The target is a discoidin domain-containing protein from Akkermansia muciniphila.

Target sequence: MFRIGNPDTYWHTSYTNGLPGFPHSIAVDMGTRMKFTGFIYTPRMDKDKGLISQYTFSVSDDGRNWREVKKGQFSYHYIRKDPAVQRIDFGRPVEARYFKLDARSPVRGGEQSATVAELNIITQ

Starting nanobody, numbered sequentially along the chain: QVQLQESGGGLVQPGGSLRLSCAASGSTEPMDYMGWYRQPPGKQREWVATIYKDGNPKYADSVKGRFAISRDNAKNTVYLQMNDLKPEDTAVYYCNAFLGNFISWGQGTQVTVSS

Folding the sequences together gives this model.
Amino acid sequence: MFRIGNPDTYWHTSYTNGLPGFPHSIAVDMGTRMKFTGFIYTPRMDKDKGLISQYTFSVSDDGRNWREVKKGQFSYHYIRKDPAVQRIDFGRPVEARYFKLDARSPVRGGEQSATVAELNIITQ
Amino acid sequence: QVQLQESGGGLVQPGGSLRLSCAASGSTEPMDYMGWYRQPPGKQREWVATIYKDGNPKYADSVKGRFAISRDNAKNTVYLQMNDLKPEDTAVYYCNAFLGNFISWGQGTQVTVSS
């Protein structure tokens, strides 16, 4: 299942609950089991805000019990660190109904929120 | 955990109307937002409309003036009224919803616009 984003729909993991910053997470129920080989993280592209640096991507069949598939750090321009679409390939297929992106750290120190415009899986 | 079930799809002639429904179960809280996407034959899923908890709707340009999204927060249900349907509106229509940093998708309902 590809999820195509709407430029007016951003997820913010925000301060409004009175919690401190990172880590944050967002989970997706794809509605059915899907076989996929990677994911695409699209940050907020209209502002340099809430860019994720370190991440963990996990999957589940019940939305409760998670297994880690990939852990790493997203890659941005080393000086400007402009928003950029981030493709991560697992190197192997996985099959699951749910996935979760854990945002472990921000690109910019001191940021309290993570922003996500789109999360997509790669089914090819 | 929130579960979504779409209904109301079917076969309709050009110029006709259909109303889609999508009920969210597994939560007593209203969804922060709910929306509709569609996947035409041989194409990627595309956004159609979104409605926020406060009732504020947004639409894709291709459906403005023909489609109306609404919600009933007490039933945790979103509706899509589709008027003046065209063959290019033929697609599987998917509902989604967001609450508590969790996005849920439904299984889809087929809409076919054909003579």
């Amino acid at each position: 299942m590809f999820r195509i984003g709407n430029p007016d729909t951003y997820w913010h993991t925000s301060y409004t609950n009175g919690l401190p910053g990172f880590p944050h997470s967002i989970a997706v129920d794809m509605g059915t089991r899907m076989k996929f080989t990677g994911f695409i993280y699209t940050p907020r592209m209209d502002k340099d805000k809430g860019l994720i640096s370190q991440y963990t991507f996990s999957v589940s069949d019940d939305g409760r019990n998670w297994r880690e598939v990939k852990k790493g750090q997203f890659s941005y321009h080393y000086i400007r660190k402009d928003p950029a679409v981030q493709r991560i390939d697992f190197g192997r297929p996985v099959e699951a109904r749910y996935f979760k992106l854990d945002a472990r750290s921000p690109v910019r120190g001191g940021e309290q929120s993570a922003t996500v415009a789109e999360l997509n899986i790669i089914t090819q | 955990q929130v579960q979504l079930q779409e209904s109301g799809g079917g076969l309709v002639q050009p110029g006709g109307s259909l109303r889609l429904s999508c009920a969210a179960s597994g939560s007593t809280e209203p969804m922060d937002y709910m929306g509709w996407y569609r996947q035409p034959p041989g194409k990627q899923r595309e956004w159609v409309a979104t409605i926020y908890k406060d009732g504020n709707p947004k639409y894709a340009d291709s459906v403005k003036g023909r489609f109306a999204i609404s919600r009933d927060n007490a039933k945790n249900t979103v509706y899509l009224q589709m008027n003046d349907l065209k063959p290019e509106d033929t697609a599987v229509y998917y509902c989604n919803a967001f609450l508590g940093n969790f996005i849920s998708w439904g299984q889809g309902t087929q809409v076919t616009v054909s003579s």

Every structure and every effect on binding described here comes from computation, not from experiment.

## Trial 1: I103V

With I103V, the binder is likely on par with the starting template. In the binder's CDR3 loop, Ile103 forms backbone hydrogen bonds with target Ala27 and Asp29 and rests against Ile26 and Val28. Valine, also branched and hydrophobic, preserves these contacts, so the extra carbon seems dispensable. The template keeps Ile103.

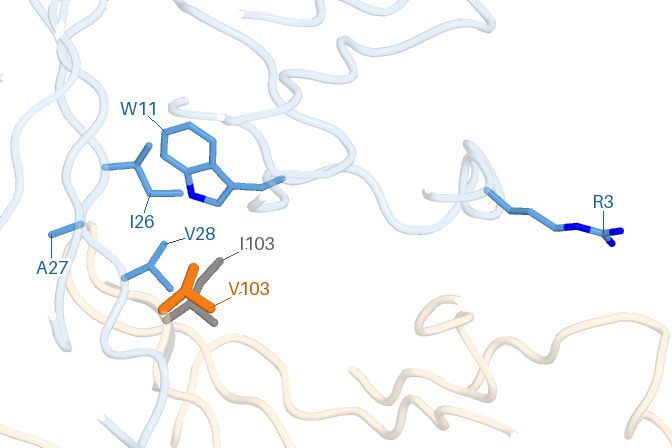
I103V, with the old side chain in gray, the new in orange, and target Arg3, Trp11 and Ile26 to Val28 in blue. In every panel, a dashed line is a polar contact in that particular model; the discussion ignores those that don't recur across predictions.

## Trial 2: F98E

Incorporating F98E is predicted to reduce affinity sharply. Phe98 of CDR3 lies against target Trp11 and Ile26, whereas the glutamate variant cannot be placed reliably. These nonpolar neighbors probably offer a carboxylate little compensation for shedding water. Phe98 stays.

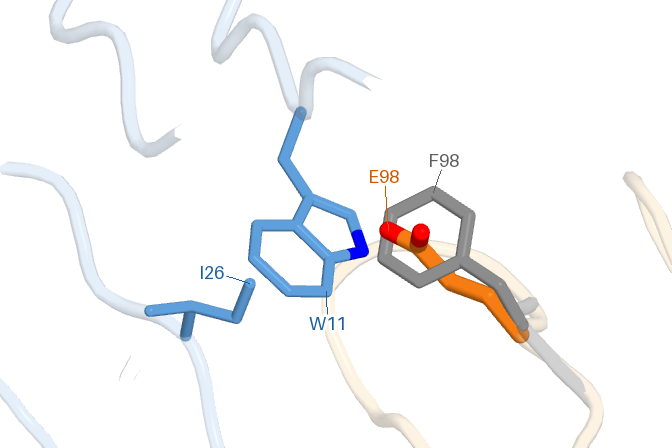
F98E, superimposed on the template's pose beside target Trp11 and Ile26.

## Trial 3: S104R

The S104R variant looks like a better binder than the template in the model. Ser104 of CDR3 only grazes target Asp29, but arginine lies against it, and binder Asn101 gains a hydrogen bond to target Trp11. A long, positive side chain plausibly suits this acidic neighbor, although no salt bridge appears. The variant becomes the template.

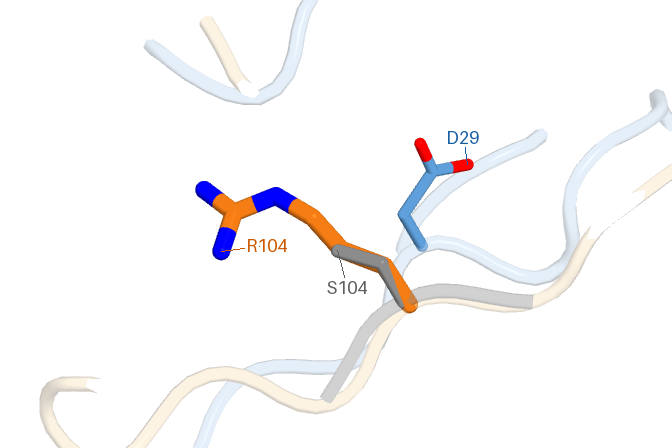
S104R beside target Asp29.

## Trial 4: F102W

If F102W is made, the binder is expected to bind the target far better. Phe102 of CDR3 contacts target Ala27, Val28, Asp29 and Tyr98. Tryptophan keeps these partners and reaches Gly63 and Trp66 in a target loop, suggesting that its larger ring covers the patch more fully. Elsewhere, binder Ile103 gains contact with target Ile4, while Asn101 loses its bond to target Trp11. The mutation is carried forward.

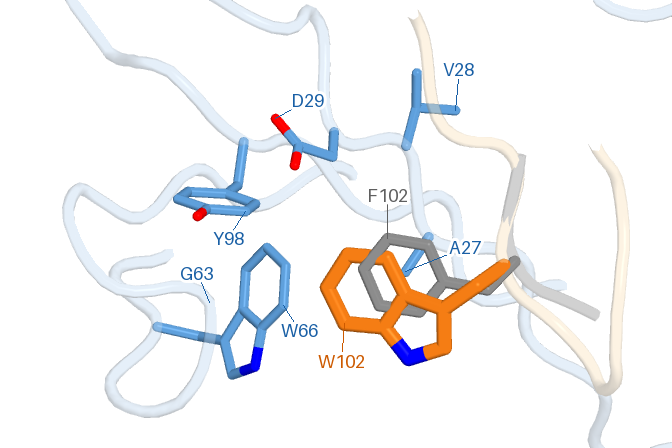
F102W among target Ala27 to Asp29, Gly63, Trp66 and Tyr98.

## Trial 5: G100P

Once G100P is introduced, predicted binding becomes much weaker. Neither residue at this CDR3 position touches the target consistently, yet binder Phe98 loses contact with target Trp11. Proline may forbid a loop conformation that flexible glycine allows. Gly100 is retained.

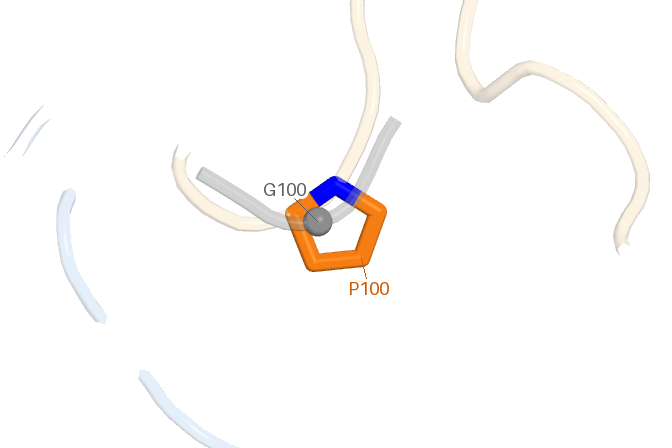
G100P, with no target residue near enough to draw.

## Trial 6: T50G and R104K

T50G and R104K together likely give a poorer binder than the template. In CDR2, glycine removes Thr50's marginal contact with target Asn6. Lys104 stays against target Asp29 and adds a salt bridge, while binder Asn101 gains a hydrogen bond to the backbone of target Ser25. These contacts do not explain the decline, and neither mutation can be blamed alone. Both are dropped.

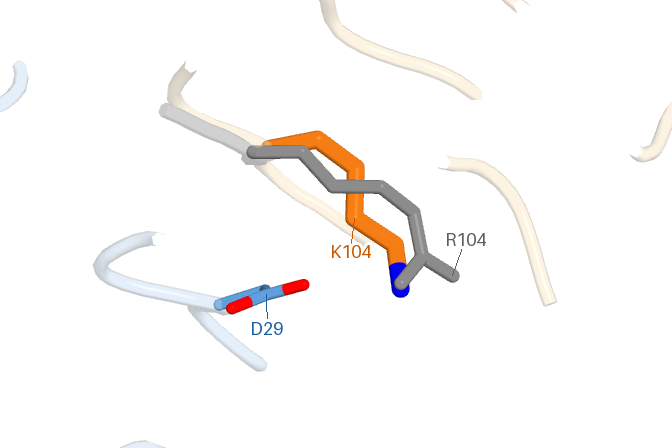
R104K beside target Asp29.

## Trial 7: N96D and F98Y

Incorporating N96D and F98Y is expected to reduce affinity greatly. In the template's CDR3, Asn96 has no lasting target contact and Phe98 leans on target Trp11. The variant has no dependable binding geometry. The new charge, the new hydroxyl or both could be responsible, and neither is kept.

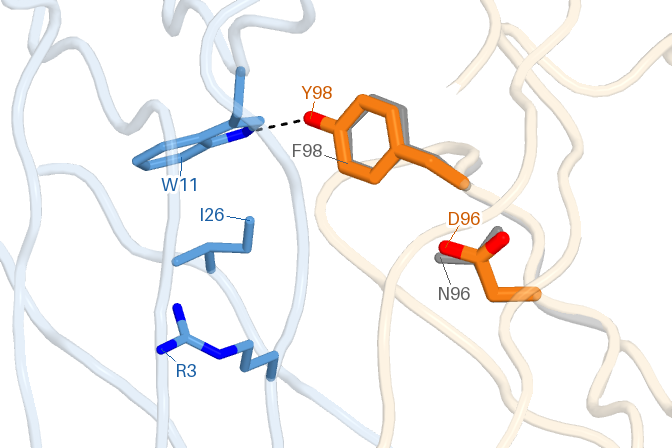
N96D and F98Y with target Arg3, Trp11 and Ile26.

## Trial 8: N101S

In the model, the N101S variant looks like a worse binder than the template. Serine preserves this CDR3 position's backbone hydrogen bond with target Ala27, but binder Phe98 separates from target Trp11. Asparagine may therefore help to shape the loop, and it stays.

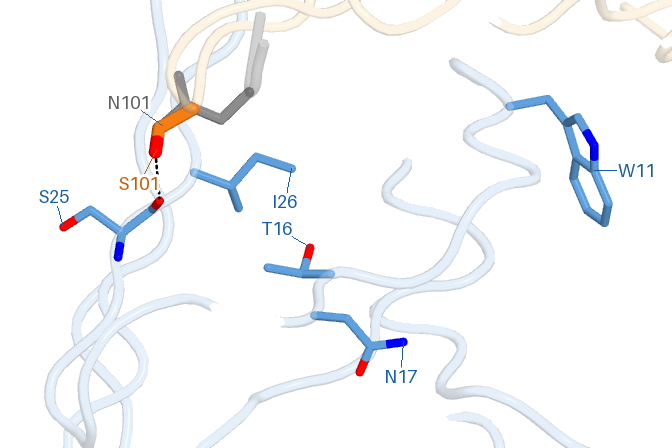
N101S near target Trp11, Thr16, Asn17, Ser25 and Ile26.

## Trial 9: W102G

If W102G is made, the binder is predicted to bind far worse. Trp102 spans the target patch that includes Ala27, Trp66 and Tyr98. Glycine holds none of these contacts, and the binder sits differently, which suggests that the ring is an anchor. The template is unchanged.

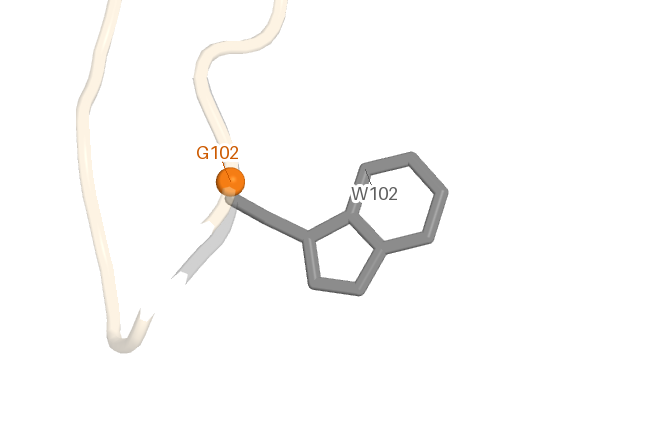
W102G, with the old binder superimposed on the new pose and no target residue near enough to draw.

## Trial 10: Y33T and Y52R

Once Y33T and Y52R are introduced, predicted binding becomes tighter. Position 33 in CDR1 has no persistent target contact before or after. In CDR2, Tyr52 rests on target Thr9, whereas arginine finds no stable partner. The binder shifts, losing Tyr37's hydrogen bond to the backbone of target Gly5 and Trp105's contact with target Arg3. The contacts do not account for the gain, and neither mutation can be credited alone. Both enter the template.

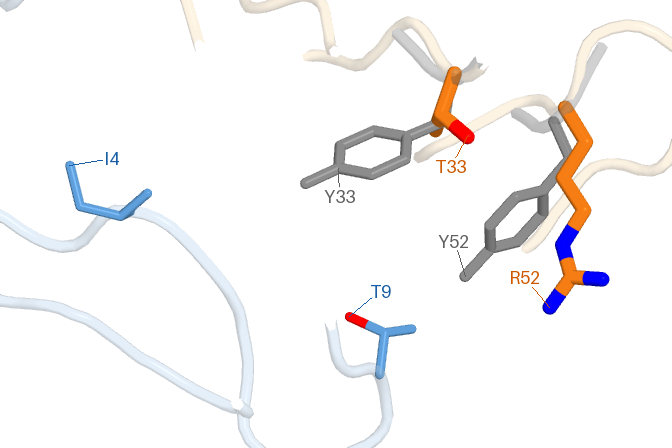
Y33T and Y52R with target Ile4 and Thr9.

## Trial 11: W102F

W102F likely makes a much poorer binder than the template. Trp102 now contacts target Ala27, Val28, Trp66 and Tyr98. Phenylalanine picks up Asp29 but loses Trp66. As in trial 4, the reach of the larger ring appears to matter, so Trp102 remains.

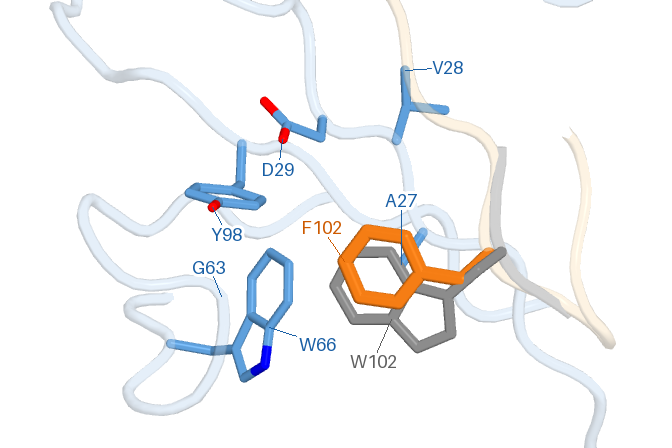
W102F among target Ala27 to Asp29, Gly63, Trp66 and Tyr98.

## Trial 12: W102I

Incorporating W102I is predicted to cut affinity steeply. Of tryptophan's partners, isoleucine only brushes target Ala27, and the binder shifts. A short, branched side chain seems unable to replace a broad ring, despite being hydrophobic. The mutation is discarded.

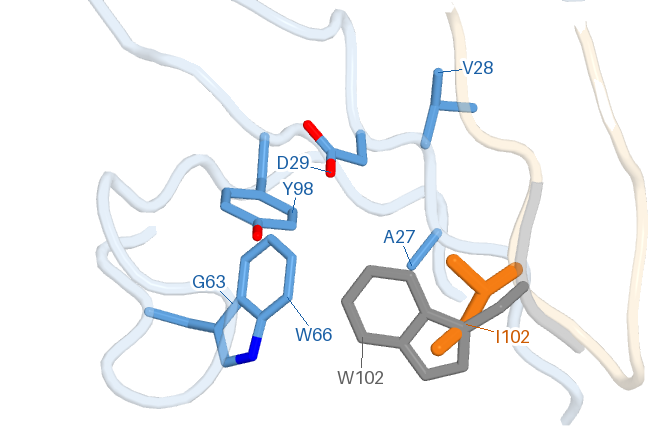
W102I with target Ala27, Val28, Trp66, Tyr98 and their neighbors.

## Trial 13: W102L

The modelled W102L variant looks like a far worse binder than the template. Leucine keeps target Ala27 and Val28 but misses Trp66 and Tyr98. As the binder shifts, Arg104 gains a salt bridge with target Asp29, and Gln1 loses its hydrogen bond to the backbone of target Asp62. The missing aromatic contacts again seem costly, and Trp102 stays.

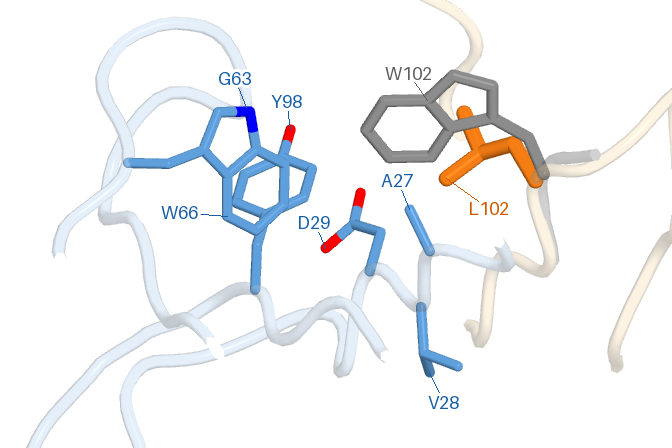
W102L shown with target Ala27 to Asp29, Trp66 and Tyr98.

## Trial 14: I103G

If I103G is made, the binder is expected to bind much worse. The backbone bonds to target Ala27 and Asp29 survive, but contact with Val28 disappears. In the shifted binder, Trp102 also loses target Val28 and Gln1 loses its bond to target Asp62, although Phe98 gains target Ile26. Backbone pairing apparently needs support from a hydrophobic side chain. Ile103 is kept.

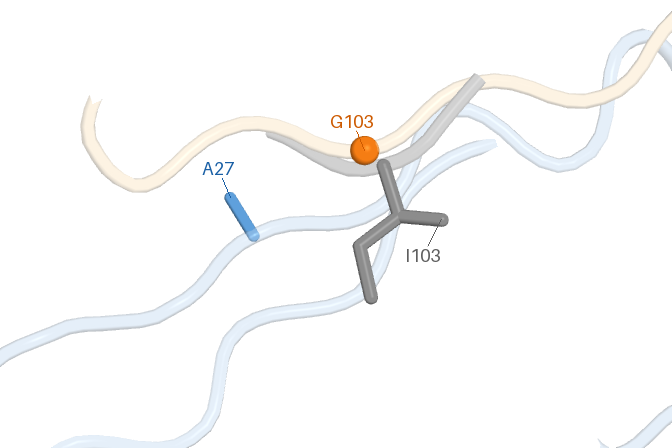
I103G near target Ala27, with the old binder superimposed on the new pose.

## Trial 15: N101V

Once N101V is introduced, computed binding becomes far weaker. Valine keeps the backbone bond with target Ala27 and adds contact with Ser25. The binder shifts, and its Arg104 forms a salt bridge with target Asp29. These added contacts leave the loss unexplained. The template retains Asn101.

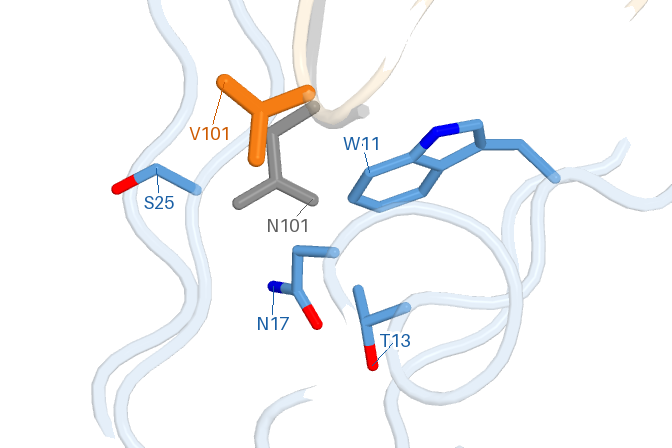
N101V near target Trp11, Thr13, Asn17 and Ser25.

## Trial 16: I103T

With I103T, the binder is likely much poorer than the template. Ile103 pairs with the target backbone and touches Val28, whereas the threonine variant cannot be positioned with confidence. Valine, similar in shape to threonine, is tolerated on the starting template, so the polar hydroxyl is the probable difficulty. Ile103 stays.

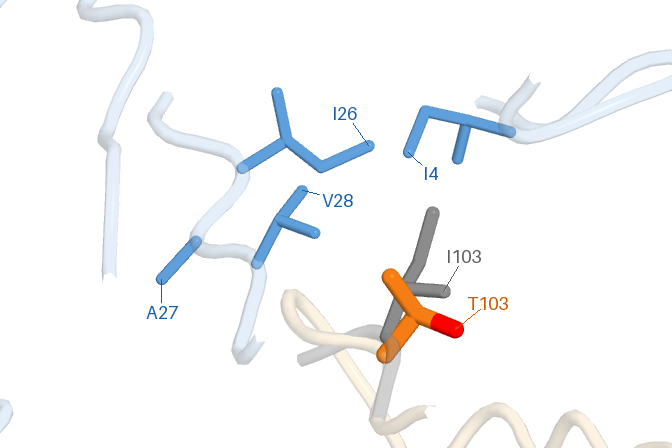
I103T, superimposed on the template's pose near target Ile4 and Ile26 to Val28.

## Trial 17: R104D

Incorporating R104D is predicted to reduce affinity severely. Arg104 lies against target Asp29, but the aspartate variant yields no reliable complex. Repulsion between neighboring carboxylates is a reasonable inference, consistent with trial 3. Arg104 is retained.

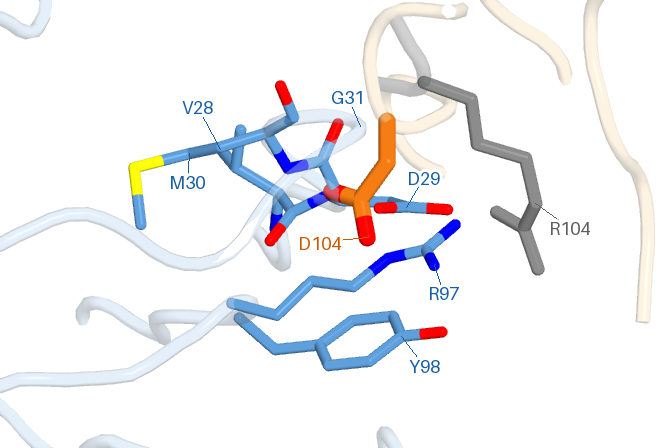
R104D, superimposed on the template's pose near target Val28 to Gly31, Arg97 and Tyr98.

## Trial 18: N101F and W102K

The variant with N101F and W102K looks, by prediction, like a far worse binder than the template. It docks differently: Phe101 contacts target Tyr15 and Ile26, and its backbone pairs with Asp29 instead of Ala27. Lys102 touches only target Asp29, giving up tryptophan's patch. Losing Trp102 could suffice, but this trial does not separate the mutations. Neither is kept.

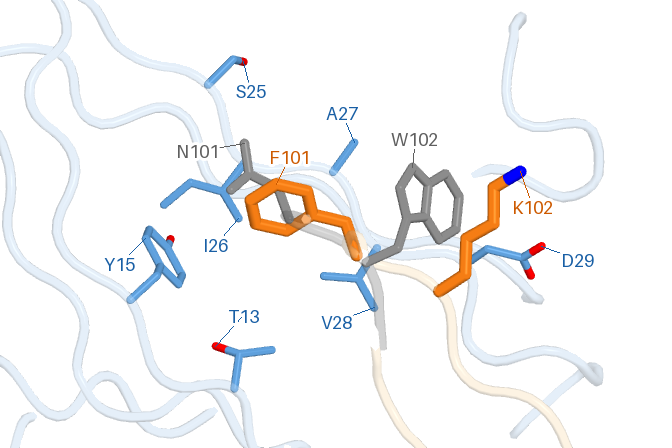
N101F and W102K with target Thr13, Tyr15 and Ser25 to Asp29.

## What the target asks of a binder

The best design is the template from trial 10, carrying Y33T, Y52R, F102W and S104R. It is predicted to bind far better than the starting nanobody, through a confidently modelled interface.

Final sequence: QVQLQESGGGLVQPGGSLRLSCAASGSTEPMDTMGWYRQPPGKQREWVATIRKDGNPKYADSVKGRFAISRDNAKNTVYLQMNDLKPEDTAVYYCNAFLGNWIRWGQGTQVTVSS

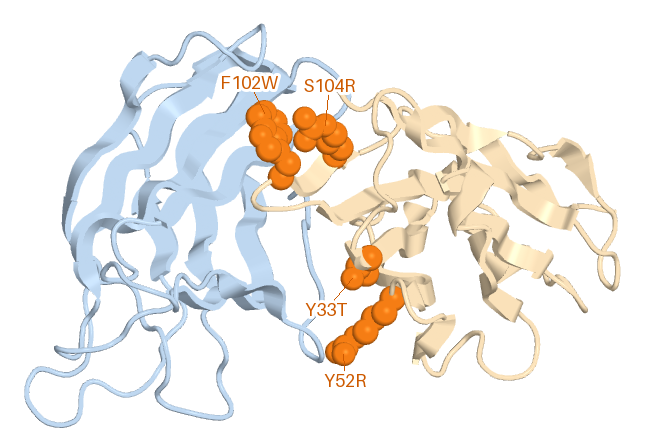
The final complex, with the target in pale blue, the binder in pale orange and the mutated side chains as orange spheres.

The predictions favor a binder that pairs its backbone with the target's, joining Asn101 and Ile103 to target Ala27, and Ile103 and framework Trp105 to target Asp29. Trp105 also rests on target Met30, while Gln1 forms hydrogen bonds with target Asp62 and Tyr98.

Along the paired segment, they favor asparagine at 101, tryptophan at 102 to reach target Trp66 and Tyr98, a branched hydrophobic residue at 103 against target Val28, and arginine at 104 beside target Asp29. Thr33 and Arg52 are favored as a pair, for reasons the contacts do not reveal.

They disfavor smaller side chains at 102, glycine or threonine at 103, serine or valine at 101, proline at 100, and acidic residues at 98 or 104. An added salt bridge or contact does not by itself ensure better predicted binding.